Side-chain replacements in a nanobody against a bacterial GIY-YIG domain-containing protein

We started with a nanobody of 113 residues, modelled against a largely helical patch of a bacterial GIY-YIG domain-containing protein, with all three CDRs and part of the framework in contact.

The target: MATKRNSRRFSVYVIELDRKVLEENKFREANPEHKPEKPCVYVGMTSRSPEKRFEQHLSGYKASKYPKRYGVRLRPRLFTRYNPMTYEEAQRQERHLAEKLRKRGYAVWQK

The starting nanobody: DVQLQASGGGSVQAGGSLRLSCVASQNLDNFYHMGWYRQVPGSQRERVALISSYGEYYIGSVEGRFTISRDNAKNSIYLQMNNLKPEDSAVYYCRAVNDNSYWGQGTQVTVSS

Computed backbone of the complex, before any changes:
């Protein structure tokens, strides 16, 4: 377990969310600067591949509500170049990527 | 419970077309989304296309060639597959997701060069 945090096997990922997610009050309230033409996305990190993690969300296994209900595809162009990383690098990149996308007008959810 | 019946598979030459159908036992508005997946032996199922009341979404390798659609009156989704390639050969499954996840039985698509 100690070597797990130092190994480069963590990934950040971005899942596009169906725009129906904008009907969720908490999602809209978290994204007051969302530009209407920009996507809604979920940003996360995982020790699995991003595809396996997305499938976990859709199947309900340790899933977050919004990627389960609204997840429609990965956006590889937004994240592939950062992976793989150490655990701590992935934590920092997850926050940075979410902030960057919000500055570009995306609506973003993290959890 | 929920039942999904997939059909429309078959054999076709490269460049040909097939249309897959999936009939649900419930109104499609009862699901968050539905989609088509495919699997070759020895690999995991690959998500090919998804559809919701708001839109259609595809993986890059099929974009421009495949079209997912829905017909609520018939409780059905479809996958129109054009310009088929040998790499598209697989068992295709439809899926519907609400609080649970449901799978149809597979339909074989075989594309000959």

Every structure here was computed, and every effect came from comparing predictions, with nothing measured. Residues are numbered sequentially along each chain, without an antibody numbering scheme.

In CDR2, the binder's S52 and Y57 hydrogen-bonded to target D18, its L50 and Y57 rested against target V72, and its Y54 lay along target D18, R19 and K20. In CDR1, Y32 leaned on target R69 and hydrogen-bonded to it. In CDR3, R95 formed a salt bridge with target E55, and the backbone of D99 bonded to target K68. From the framework, R47 paired with target E51 and E55 and touched F54. Each round made one replacement in the baseline, meaning the best design up to that point.

1. Our annotation for G55N, in CDR2, was a predicted loss of affinity. The glycine had only grazed target D18, and with asparagine the nanobody could not be placed reliably, so there were no new contacts to explain the result. The starting design remained the baseline.

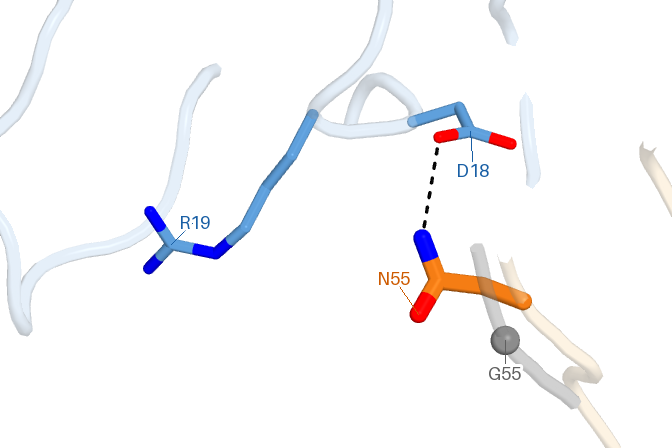
G55N beside target D18 and R19, with the old side chain in gray, the new one in orange and the target's residues in blue. In every panel, a dashed line is a polar contact in that particular model; only those that persist from model to model count as bonds in the text.

2. In our computational screen, Y57F in CDR2 was predicted to weaken binding greatly. The tyrosine had hydrogen-bonded to target D18 and rested against V72, whereas the variant had no dependable pose. Phenylalanine keeps the ring and lacks only the hydroxyl, which suggested that this polar tip mattered. We kept Y57.

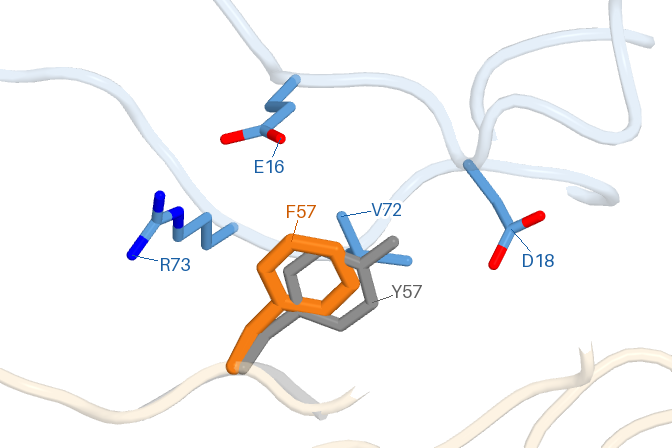
Y57F, with the variant laid onto the earlier design's pose, near target E16, D18, V72 and R73.

3. Given D99Y in CDR3, the variant was expected to fall far short of the baseline in binding. The aspartate had bonded to target K68 through its backbone, and with tyrosine the docking became uncertain. Tyrosine has the same backbone, so the cause may have been added bulk or the loss of negative charge near the lysine. D99 stayed.

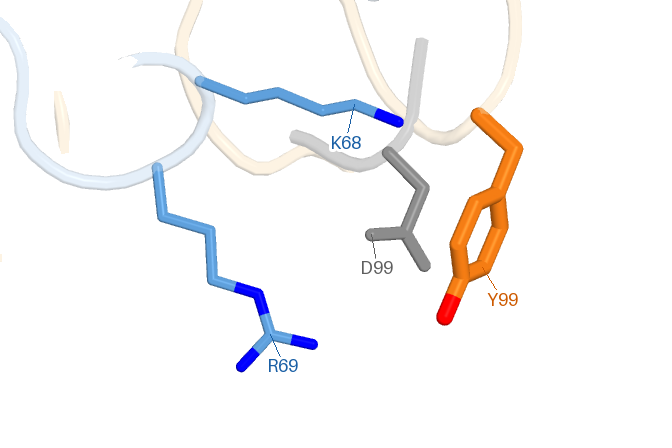
D99Y, shown with target K68 and R69.

4. For Y54D in CDR2, the computed annotation was strongly affinity-enhancing. The tyrosine had lain along target D18, R19 and K20. The aspartate stayed against D18, bonded to it through its own backbone, and also bonded to the backbone of R19. Elsewhere, binder S53 gained a hydrogen bond to target D18, and binder H33 met target L58. The smaller residue probably allowed a closer polar fit that outweighed the like charge of D18 nearby. This variant became the baseline.

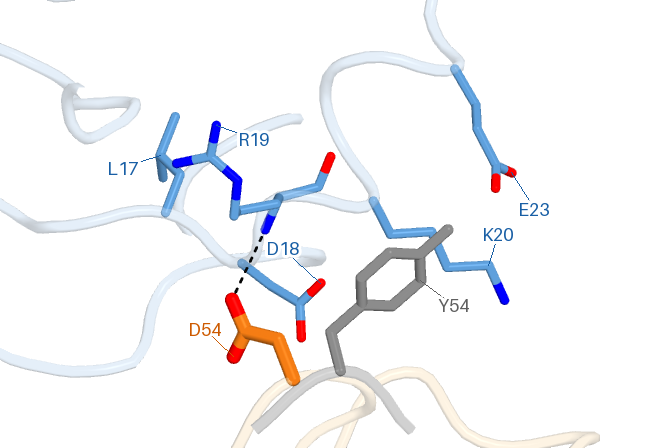
Y54D among target L17, D18, R19, K20 and E23.

5. Our screen predicted that S52H, in CDR2, would weaken binding. Histidine preserved the serine's hydrogen bond to target D18, added one to the backbone of G71, and pressed against D18, Y70 and V72. Those extra contacts did not explain the decline, although a ring may have been awkward to fit in a serine's space. We kept S52.

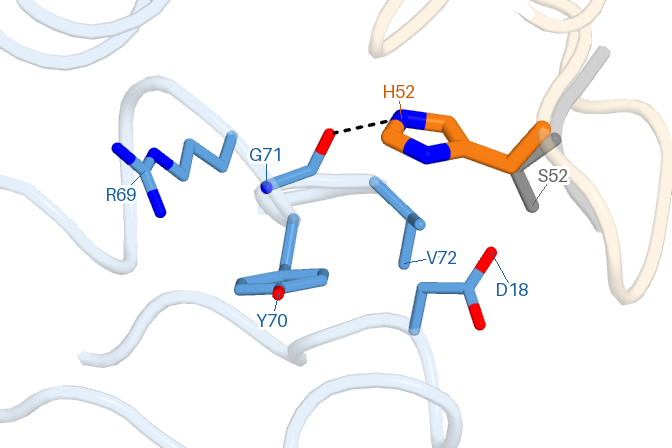
S52H, with target D18, R69, Y70, G71 and V72.

6. With Y57I in CDR2, the nanobody was expected to bind far less well than the baseline. Here the tyrosine lay against target V72 and R73, and isoleucine left the complex without a trustworthy arrangement. Taken with Y57F, this suggested that hydrophobicity alone was insufficient and that the position needed the whole tyrosine, which stayed.

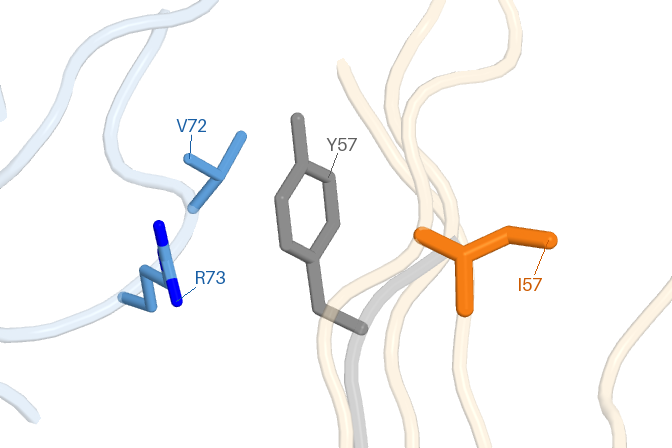
Y57I next to target V72 and R73.

7. The predicted annotation for G55N, now made alongside D54, was affinity-enhancing. The glycine had no consistent contact, while asparagine hydrogen-bonded to target D18 and the pose shifted. Binder S53 gained a hydrogen bond to target K20, and binder D54 formed a salt bridge with that lysine, though it also approached the negative target E23. Binder H33 let go of target L58, and binder Y37 of target E55. The same replacement had hurt in round 1, so its value apparently depended on the residue next door. We carried N55 forward with D54.

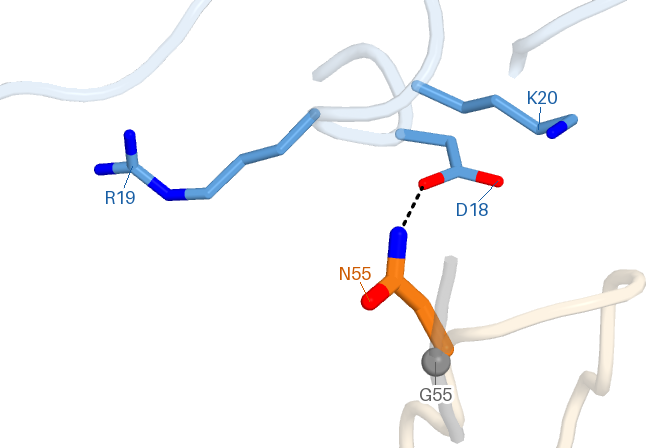
G55N, with the old binder laid onto the new pose, near target D18, R19 and K20.

8. In the screen, N98D in CDR3 was predicted to weaken binding sharply. Both residues only brushed target K68. Binder R95 lost its contact with target L58, and binder D54 moved away from target E23. These changes hardly accounted for so large a drop, but an acid near a lysine was evidently no guarantee of a salt bridge. The baseline stood.

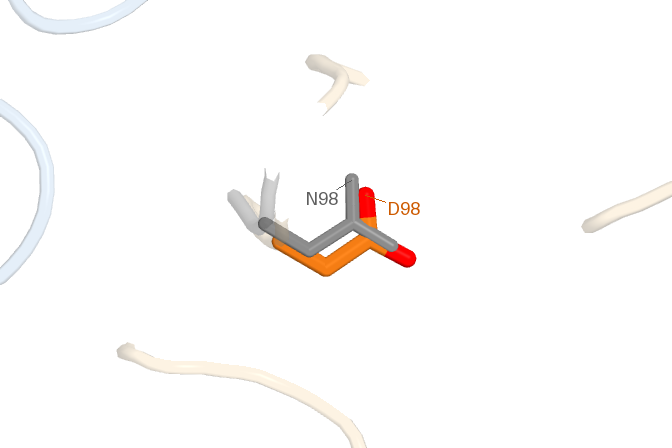
N98D, with no target residue close enough to be drawn.

9. Given L50I in CDR2, the variant was expected to fall short of the baseline in binding. The leucine had skimmed target G71, whereas isoleucine settled against V72, and binder R47 regained salt bridges with target E51 and E55. These apparent gains left the outcome unexplained. We kept L50.

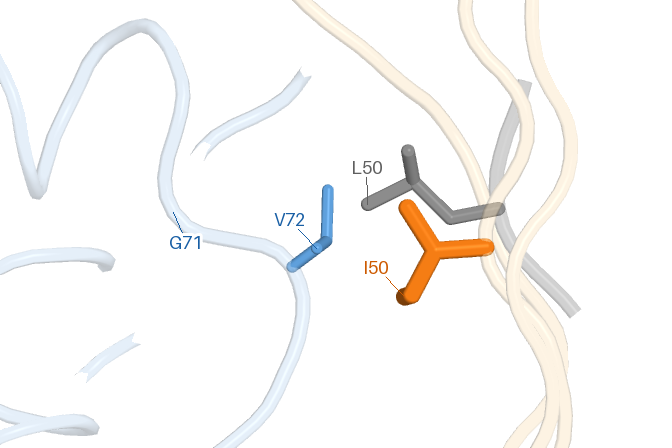
L50I beside target G71 and V72.

10. Our annotation for N55M, in CDR2, was a large predicted loss of affinity. Methionine gave up the hydrogen bond to target D18 and made only glancing contact with D18 and R19. Binder S53 and D54 lost their bonds to target K20, while binder H33 met target L58 and binder Y37 and R47 engaged target E55. Much of round 7 was thus reversed, suggesting that a long nonpolar side chain could not support that CDR2 arrangement. N55 stayed.

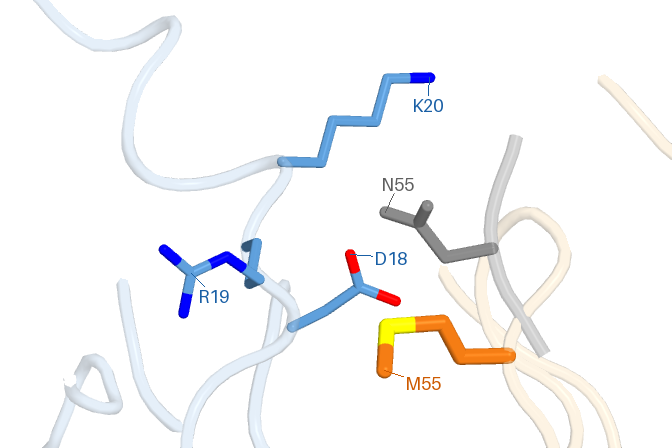
N55M, shown with target D18, R19 and K20.

11. Our computational screen predicted much weaker binding for Y32N in CDR1. The tyrosine had both hydrogen-bonded to target R69 and lain against it, and with asparagine no reliable placement emerged. An amide can form hydrogen bonds, but it probably lacked the reach and broad face that tyrosine offered the arginine. We kept Y32.

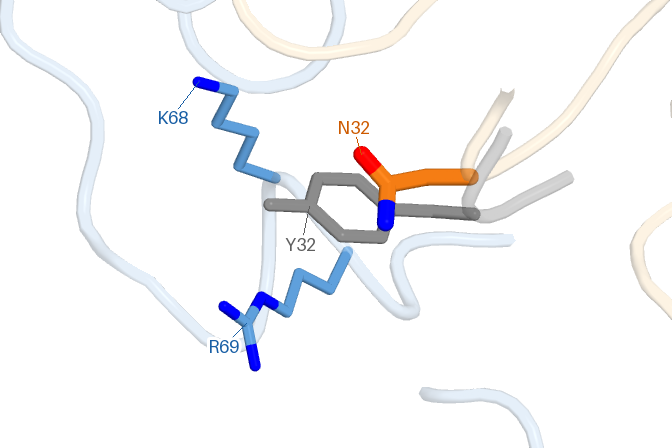
Y32N near target K68 and R69.

12. Given N98G in CDR3, the variant was expected to surpass the baseline in binding. Glycine, like asparagine, scarcely met target K68, but the neighbouring binder D99 exchanged its salt bridge to that lysine for a backbone hydrogen bond. Glycine's flexibility may have let the loop settle in a way that neither asparagine nor aspartate allowed. G98 joined D54 and N55 in the baseline.

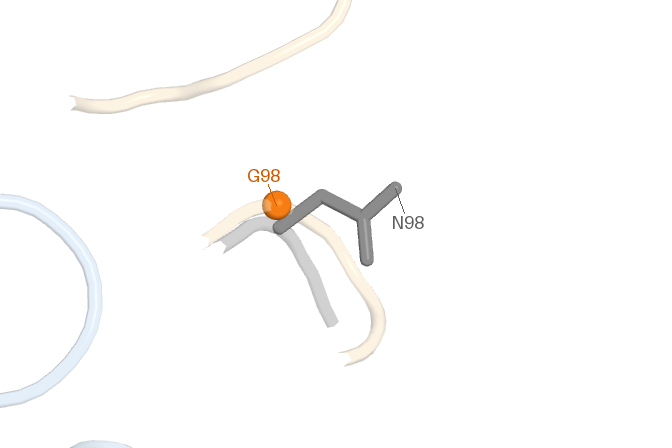
N98G, with no target residue near enough to appear.

13. For Y32D in CDR1, the computed annotation was strongly affinity-reducing. In place of the tyrosine's hydrogen bond and close fit with target R69, we had a complex that could not be modelled with confidence. Aspartate can pair with arginine, yet it fared poorly just as asparagine had, again pointing to a need for size and shape. Y32 stayed.

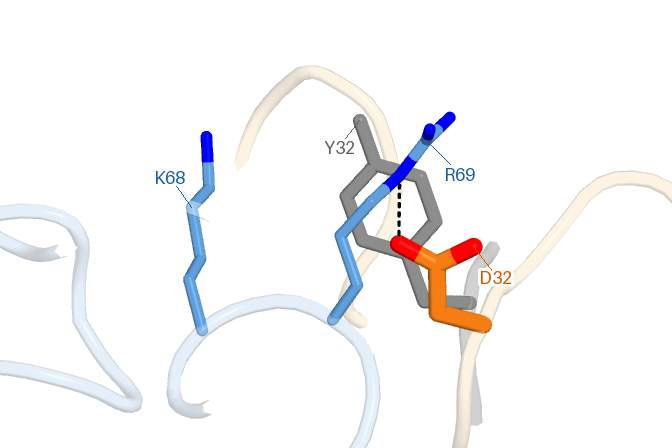
Y32D beside target K68 and R69.

14. In our screen, V97T in CDR3 was predicted to weaken binding. Valine and threonine both made only light contact with target L58 and K68, so the contacts offered no explanation. The two are similar in shape, and perhaps a hydroxyl suited this spot less than a methyl group did. We kept V97.

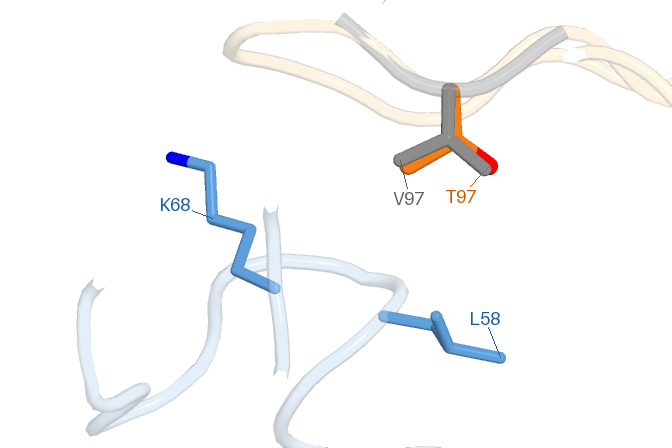
V97T, with target L58 and K68.

15. With R95E in CDR3, binding was expected to fall far below that of the baseline. The arginine had formed a salt bridge with target E55 and rested against L58. Glutamate held no lasting contact, and binder H33 also lost its hydrogen bond to the backbone of target K68. Reversing the charge likely turned attraction to E55 into repulsion. R95 stayed.

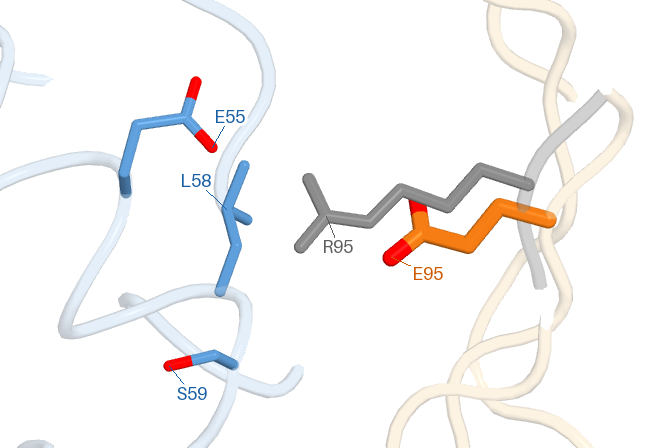
R95E near target E55, L58 and S59.

16. Our annotation for H33Y, in CDR1, was a steep predicted fall in affinity. The histidine had hydrogen-bonded to the backbone of target K68, and the tyrosine variant found no convincing position on the target. Such a bond needs precise spacing, which the longer side chain may have been unable to meet. We kept H33.

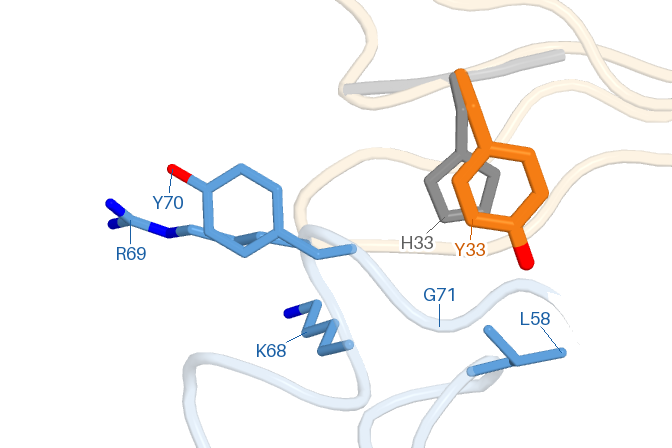
H33Y, with the variant laid onto the earlier design's pose, among target L58, K68, R69, Y70 and G71.

17. In our computational screen, N55S in CDR2 was predicted to weaken binding greatly. Serine hydrogen-bonded to target D18, as asparagine had, so the contacts did not explain the gap. Since glycine and methionine had also done worse next to binder D54, the length and geometry of the amide may have mattered. The baseline kept N55.

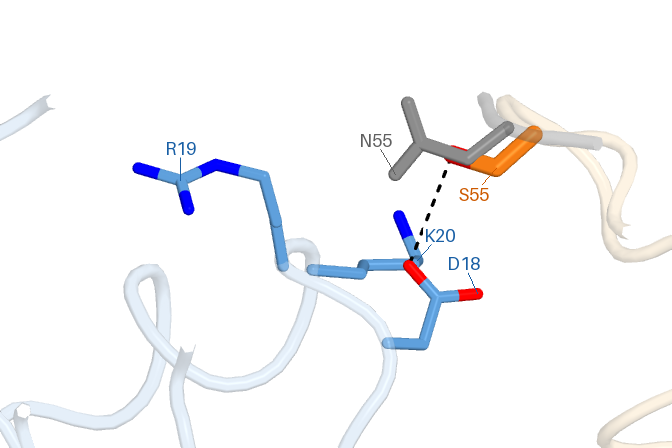
N55S beside target D18, R19 and K20.

The best design in the series was therefore the one from round 12, carrying Y54D, G55N and N98G. It was predicted to bind far better than the start, and its interface was modelled with confidence.

Its sequence: DVQLQASGGGSVQAGGSLRLSCVASQNLDNFYHMGWYRQVPGSQRERVALISSDNEYYIGSVEGRFTISRDNAKNSIYLQMNNLKPEDSAVYYCRAVGDNSYWGQGTQVTVSS

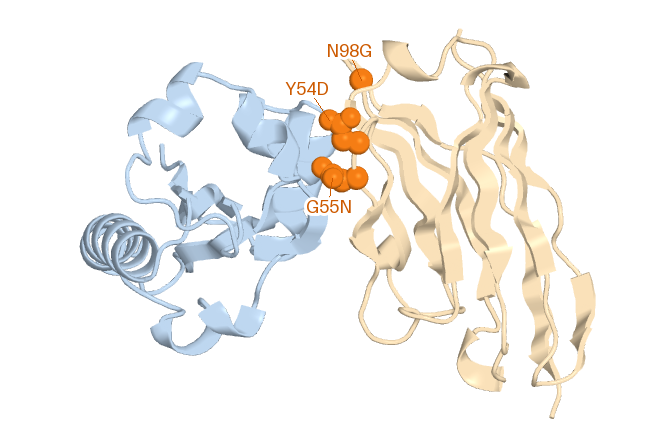
The whole final complex, with the target in pale blue, the binder in pale orange and the side chains that differ from the start as orange spheres.

So what did this target want from a binder? Around target D18 and K20, the predictions favored a polar CDR2 with mostly compact side chains. Binder S52, N55 and Y57 hydrogen-bonded to D18, while binder S53 and D54 held K20, and asparagine at 55 helped only with aspartate at 54. Binder Y57 also lay against target V72 and bonded to the backbone of R19. Nearby, binder R47 bonded to the backbone of target G71 and V72, and the backbone of binder Y58 to target R73, though neither position was varied.

Around target K68 and R69, the predictions favored tyrosine at binder position 32 against the arginine, with histidine at 33 and aspartate at 99 engaging the lysine. In the rest of CDR3, they preferred glycine at 98, valine at 97, and a long, positive arginine at 95 facing target E55 and L58.

They argued against trimming the binder's tyrosines at 32 and 57, adding bulk at 33, 52 or 99, putting an acid at 95 or 98, using serine or methionine at 55, and swapping leucine for isoleucine at 50. They also gave reason to distrust extra contacts as a guide, since S52H and L50I both added some and were still predicted to bind less well.